The binder covers a mostly helical face of the bacterial RNA-binding protein KhpA, where a patch of isoleucines lies beside a charged loop and a run of basic side chains. It is an antibody Fv, and its residues are marked VH or VL and numbered sequentially along each chain. Residues without a chain label belong to the target.

Target sequence: MNTFLEYIVKNLVDNADAVKVDLIESDSGSLIEIRVAKEDIAKVIGREGRMIKALRLIMGTVAAKLSKKVRVEIIQ

Starting Fv: VH: QVQLVQSGAEVKKPGASVKVSCKASGYNFTVSDIHWVRQAPGQGLEWMGRIWPKSGGTKYAPRLQDRVTMTRDTSTSTVYMELSSLRSEDTAVYYCAREWYSPLAYWGQGTTVTVSS VL: DVVMTQSPLSLPVTLGQPASISCKSSQSLLDDDGDSDLNWFQQRPGQSPRRLIYWGSDQDSGVPDRFSGSGSGTDFTLKISRVEAEDVGVYYCMQSLQSPYTFGQGTRLEIK

This is the structural model for those sequences.
Amino acid sequence: MNTFLEYIVKNLVDNADAVKVDLIESDSGSLIEIRVAKEDIAKVIGREGRMIKALRLIMGTVAAKLSKKVRVEIIQ
Amino acid sequence: QVQLVQSGAEVKKPGASVKVSCKASGYNFTVSDIHWVRQAPGQGLEWMGRIWPKSGGTKYAPRLQDRVTMTRDTSTSTVYMELSSLRSEDTAVYYCAREWYSPLAYWGQGTTVTVSS
Amino acid sequence: DVVMTQSPLSLPVTLGQPASISCKSSQSLLDDDGDSDLNWFQQRPGQSPRRLIYWGSDQDSGVPDRFSGSGSGTDFTLKISRVEAEDVGVYYCMQSLQSPYTFGQGTRLEIK
């Protein structure tokens, strides 16, 4: 899951080398943390949160196929 | 960590103006909008407006638009809210709050403004 | 302006029991993305408000899992699955679909 999201995020930002996408698993579900350069945060959130909403929808669908729940958070 | 630190309490007379500051730290100041919300003693919350720190653009609540001005200084990562022609009903705690995904994610500590004759 | 109506306005609850707060908007809060632009806040005595829930049901980081938001369009609910002593305070809903953003009147949660 995190490798797929990392690939997408690297293609959304100007500084692909600063992108880190970490998967943290627990019994209650998975947390995916997105770290990007500070200048790129707005590109990953998008206007009115539209980009992060789209990313969450995609990852929610992927997680559901694996019988998992996932949360996606951008880390500042 | 994200912090919003506001200026200290103010006591004003009717007809005066007040300018409250909100200094942001722990994030890129230009990424997120800053909103202002006030709360009269024992009352609920009232949204006053927002400022886009990158451009300096603003949107104000229509009830207040003739009396409120919001500005920012990007070099100090600070927003300001000025309310003019103060009345006793403007006595309230004034909060700044940062947008993160949706409005009002991180809040300042509040600034008490007392308007009394 | 969008009117936000909370009920109940006063909510005495026994420790360890569930609590439920209703928020109704005078018009739909669905945005173009299909999310409801509805937020929930907690204000403990003497403190600044704290956001608990955004976009109707998304939980902010660091908010205990016992808090959940549900509903869509015009009818929204904040649930606390097991009330703890630290949950005492006033809870507000707020719509952020259109300016001016507007709050409900607040629900005072107390331990009885």

All structures and binding outcomes here are computed predictions, not measurements. Each mutant is built on and compared with the reference, the best design so far, which at first is the starting Fv.

Our model suggests that VH Y101I/VL D58Y hinders recognition of the target. In the reference, VH Y101 in CDR-H3 rests against I45 and I52 and hydrogen-bonds to E73 and the I74 backbone, while VL D58 in CDR-L2 forms a salt bridge with R56. The mutant cannot be placed reliably, so its contacts are unknown.

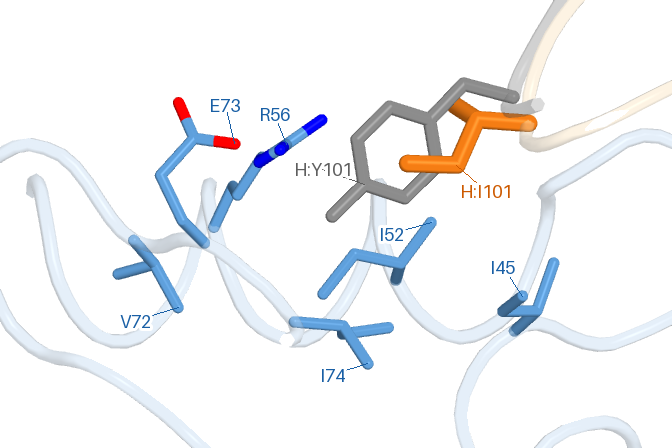
VH Y101I near I45, I52, E73 and I74, with the old side chain gray, the new one orange and target residues blue. These views use one predicted model apiece and draw its polar contacts as dashes; only those that persist from model to model count as bonds in the text.

The predicted interaction between the target and the VH V31I/Y101I mutant suffers. VH V31 in CDR-H1 touches I41 before the swap, and again no dependable pose emerges afterward. The missing tyrosine, common to both mutants, is the likely cause.

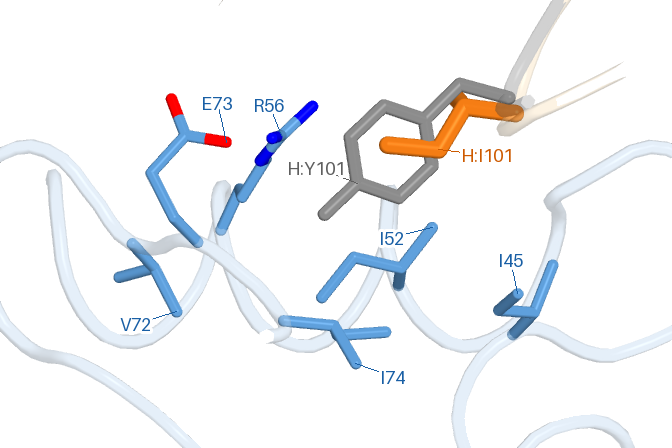
VH Y101I beside I45, I52, R56 and I74.

As for VH R98F/Y106F, the binder is predicted to end up binding worse. Of these CDR-H3 residues, VH R98 hydrogen-bonds to Q76 and VH Y106 has no stable contact. Phenylalanine cannot supply that bond, though the mutant's placement is too uncertain to confirm this explanation.

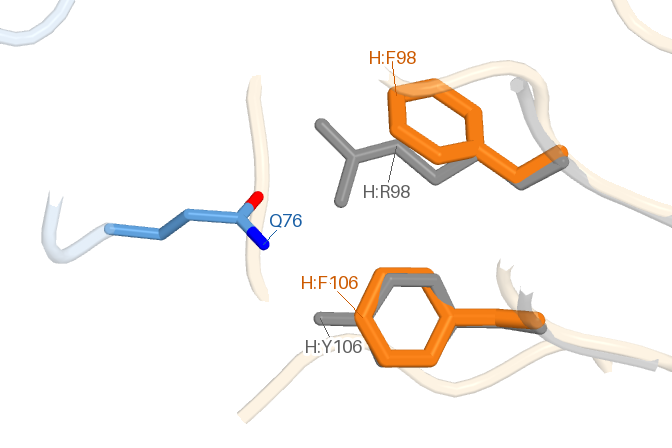
VH R98F/Y106F near Q76, with the mutant overlaid on the earlier pose.

One would expect VH R98N/VL W55Y to bind more weakly than the reference. The swaps shorten the side chain that reaches Q76 and shrink the CDR-L2 ring lying against G49 and K53. The model finds no trustworthy pose, and either swap could be responsible.

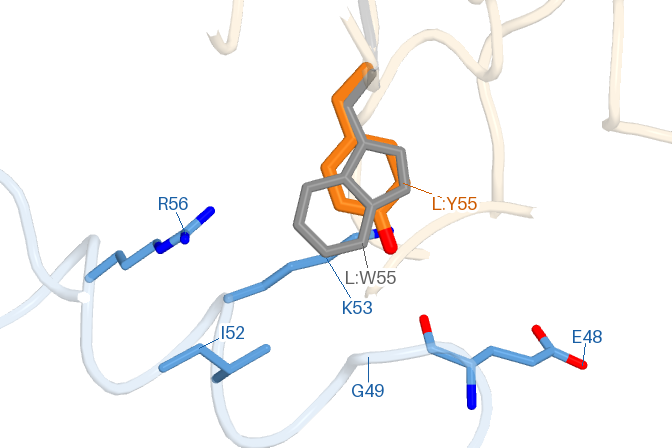
VL W55Y near G49, K53 and R56, with the mutant overlaid on the earlier pose.

In predicted binding, VH N28I/VL D33F is greatly improved, and it becomes the reference. In CDR-H1, VH I28 settles against K38, which the asparagine only grazes. In CDR-L1, VL F33 gives up the aspartate's salt bridges to R50 and K53 but lies against both residues and A54. VL D35 also loses its bridge to K53, and VL W55 trades G49 for R56. Lysine and arginine have long hydrocarbon stems, which may explain why nonpolar partners suit them here, although the two swaps cannot be credited separately.

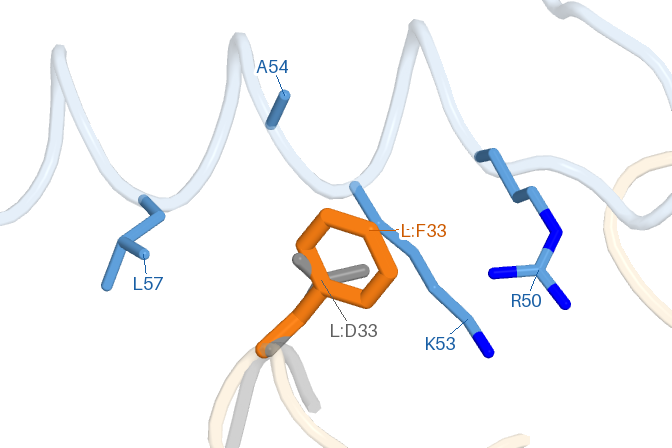
VL D33F with R50, K53, A54 and L57, with the old binder overlaid on the new pose.

The model indicates that VL F33Y/W55D hinders recognition. VL Y33 keeps the phenylalanine's contacts, while VL D55 replaces the tryptophan's packing against K53 and R56 with a salt bridge to K53. VL D35 regains its bridge to K53, and VL D58 loses its own to R56. Extra charge pairing at K53 apparently does not repay the lost aromatic surface, though the new hydroxyl may also cost something.

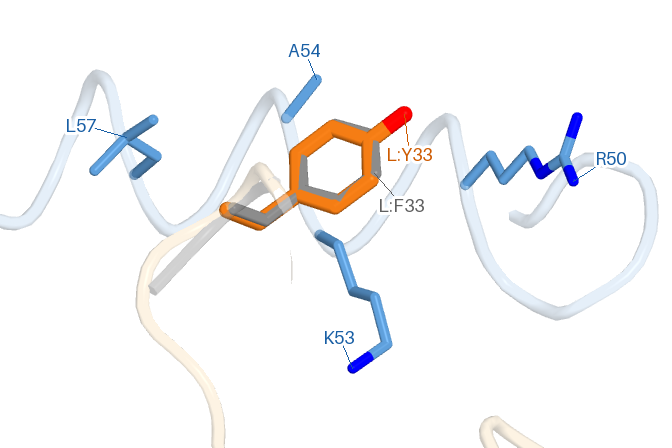
VL F33Y beside R50, K53, A54 and L57.

The modelled interaction with the target benefits from VH W52D, which is carried forward. The CDR-H2 tryptophan leans on R47 in the target's loop, whereas the aspartate forms a salt bridge with it. VH E99 gains contact with E48, and VH Y101 gains a backbone hydrogen bond to G49, although VH K54 now sits near the like-charged K43. Since this swap comes alone, it suggests that R47 prefers an acidic partner here.

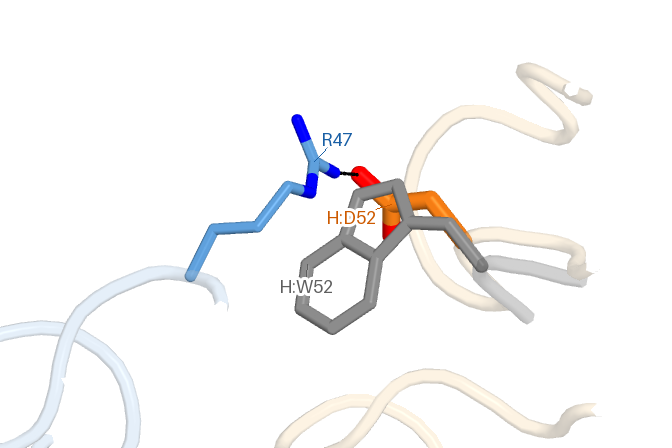
VH W52D next to R47.

With VH D33E, the binder ends up binding worse in the model. This CDR-H1 position keeps its salt bridge to R47 and adds packing against it, while VL D35 loses contact with K53. The contacts do not clearly explain the drop, but the longer acid may fit less comfortably.

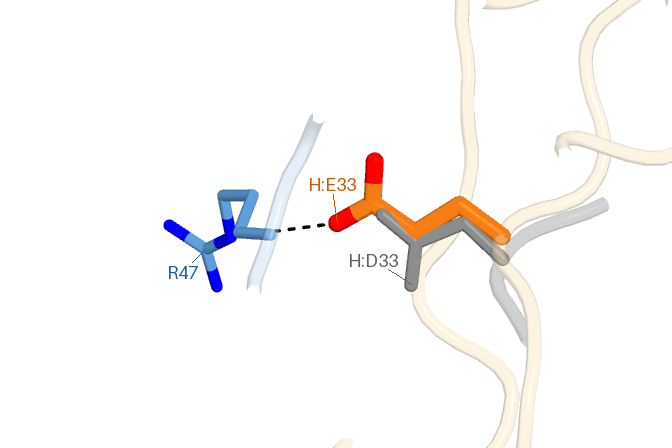
VH D33E next to R47.

One would expect VH I28Y/VL S96T to bind more tightly than the reference, and both swaps are kept. VH Y28 covers K38 and E39 as the isoleucine does, and VL T96 in CDR-L3 only brushes E48, like the serine. Elsewhere VH V31 regains I41, while the links from VH Y106 to Q76 and from VL D58 to R56 disappear. These changes offer no clear reason for the gain.

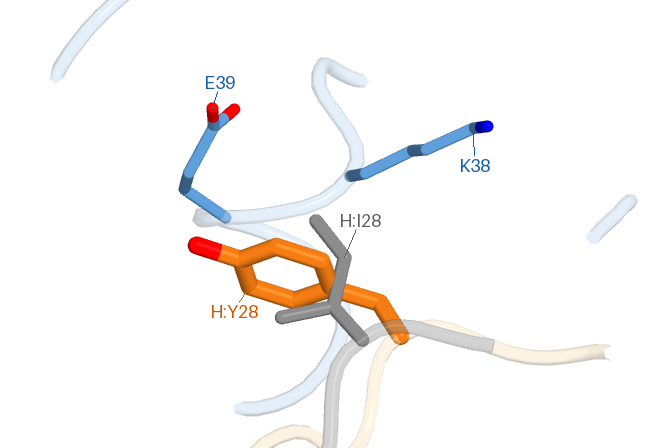
VH I28Y alongside K38 and E39.

Binding-wise, VH V31I/Y101I on this newer reference is predicted to be severely impaired. VH I31 still touches I41. VH I101 retains the backbone bond to G49 but loses the tyrosine's packing against I45, I52 and I74 and its hydrogen bonds to E73 and I74. A short, branched side chain probably cannot reach across this patch.

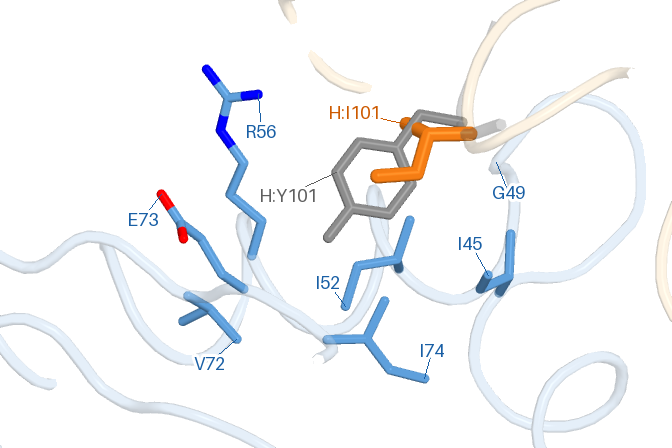
VH Y101I among I45, G49, I52, E73 and I74.

Our model suggests that VH E99S/W100Y strongly hinders recognition. In CDR-H3, VH E99 lies against E48 and hydrogen-bonds to its backbone despite their like charges, whereas serine makes no lasting contact. VH W100 spans I41, I45, I74 and Q76, of which tyrosine keeps only I45. The neighbours loosen too, with VH R98 releasing Q76 and VH Y101 leaving I52. Both smaller side chains plausibly leave the interface underfilled.

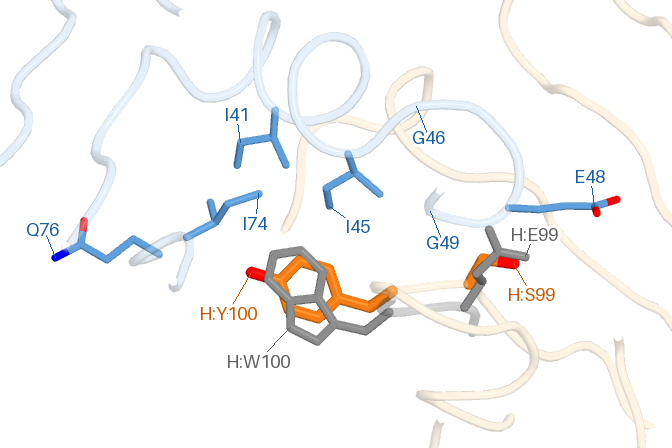
VH E99S/W100Y with I41, I45, E48, I74 and Q76.

The computed interaction between the target and VH V31Y/W100L suffers badly. VH Y31 moves from I41 to E39 and A42, bonding to the E39 backbone, but VH L100 only skims I45 and Q76. VH R98 and VH Y101 lose their hydrogen bonds to Q76, E73 and I74, although VL D58 recovers its bridge to R56. Losing the broad tryptophan ring again seems the likeliest cause.

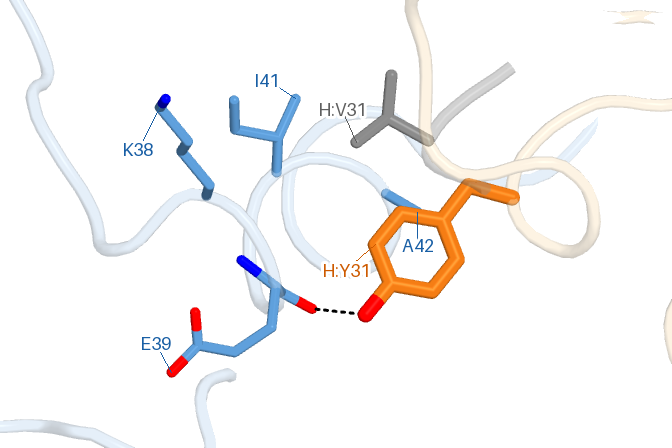
VH V31Y near K38, E39, I41 and A42.

As for VH D33Y/VL D37Y, predicted binding ends up far worse. Two salt bridges go directly, from VH D33 to R47 and from VL D37 in CDR-L1 to K53, and VH D52 loses its bridge to R47 as well. VH Y33 finds no steady partner, while VL Y37 contacts E48 and bonds to its backbone. Neither that nor new VH Y28 contacts with I41 and Q76 appears to replace the charge pairs.

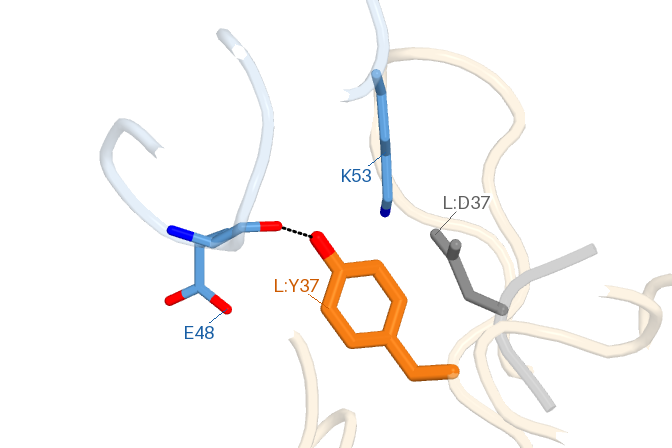
VL D37Y with E48 and K53.

VH V31D/VL D58N is expected to bind more tightly than the reference and takes its place. VH D31 touches A42 instead of I41, and VL N58 drops an already marginal contact with R56. VH W100 picks up A42 while leaving I74 and Q76, and VH R98 also lets go of Q76. The interface seems to resettle toward A42, but the contacts do not show why that helps or which swap matters.

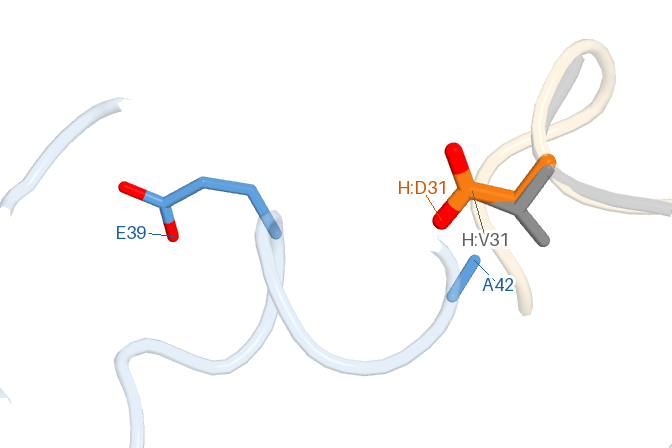
VH V31D near E39 and A42, with the old binder overlaid on the new pose.

In modelled binding, VH Y101R is impaired. Arginine keeps the I45 contact and the backbone bond to G49 and adds a hydrogen bond to Q76. However, it loses I52 and brings a positive charge close to R56, both plausible penalties.

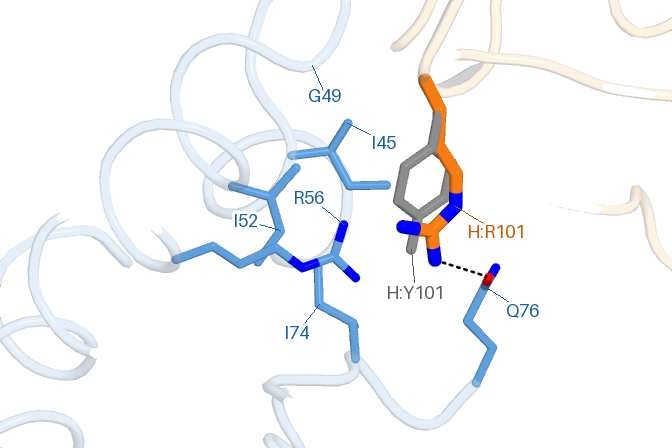
VH Y101R among I45, G49, I52, R56 and Q76.

Our model suggests that VH Y101F/VL T96S leaves recognition about the same, so the reference stays. VH F101 preserves the contacts with I45, I52 and G49 and adds I74, while VL S96 remains at the fringe of E48. At this stage, the ring of VH Y101 appears to matter more than its hydroxyl.

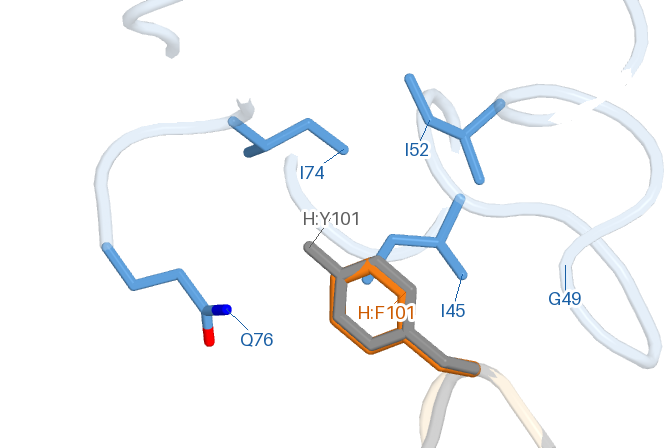
VH Y101F among I45, G49, I52 and I74.

The predicted interaction with VH Y28I/E99F suffers. VH I28 still meets K38 and E39, while VH F99 lies against E48 and G49 without the glutamate's hydrogen bond. The pose shifts: CDR-H3 regains I74 and Q76 but leaves A42, and R47 loses its salt bridge with VH D33 and its packing with VH D52. A disturbed hold on the loop may be the cost, though neither swap is tested alone.

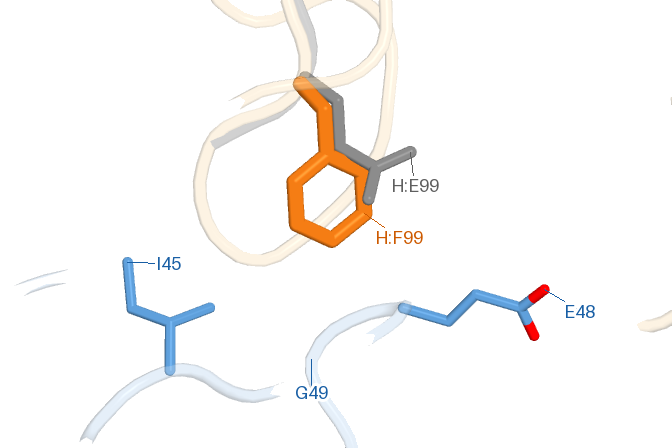
VH E99F near I45, E48 and G49, with the old binder overlaid on the new pose.

The best design overall carries VH N28Y/V31D/W52D and VL D33F/D58N/S96T. It is predicted to bind far better than the starting Fv, with a confidently modelled interface.

Final Fv: VH: QVQLVQSGAEVKKPGASVKVSCKASGYYFTDSDIHWVRQAPGQGLEWMGRIDPKSGGTKYAPRLQDRVTMTRDTSTSTVYMELSSLRSEDTAVYYCAREWYSPLAYWGQGTTVTVSS VL: DVVMTQSPLSLPVTLGQPASISCKSSQSLLDDFGDSDLNWFQQRPGQSPRRLIYWGSNQDSGVPDRFSGSGSGTDFTLKISRVEAEDVGVYYCMQTLQSPYTFGQGTRLEIK

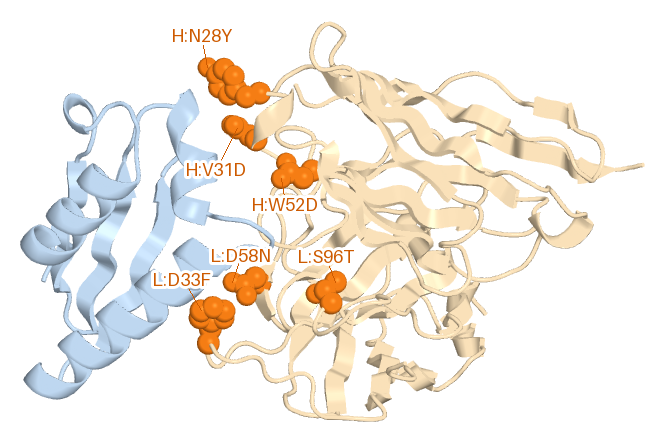
The whole final complex, with the target pale blue, the binder pale orange and side chains that differ from the start as orange spheres.

The predictions favor large aromatic side chains over the isoleucine patch: tryptophan at VH 100 against I41, A42 and I45, and tyrosine or phenylalanine at VH 101 against I45 and I52. At the target's loop, they favor aspartates at VH 33 and VH 52 for R47, with VH E99 bonding to the E48 backbone. The basic helix suits a mixture, with VL F33 and VL W55 providing aromatic surface around K53 while VL D31 and VL D37 pair with its charge. Tyrosine at VH 28, over K38 and E39, and aspartate at VH 31, beside A42, are also favored, though like VL F33 they are supported only by paired swaps.

The same predictions argue against shrinking VH W100, putting isoleucine or arginine at VH 101, lengthening VH D33, or replacing the acids at VH 33 and VL 37 together with tyrosines. They also give no reason to add salt bridges indiscriminately, since this basic surface appears to want nonpolar cover as well as opposite charge.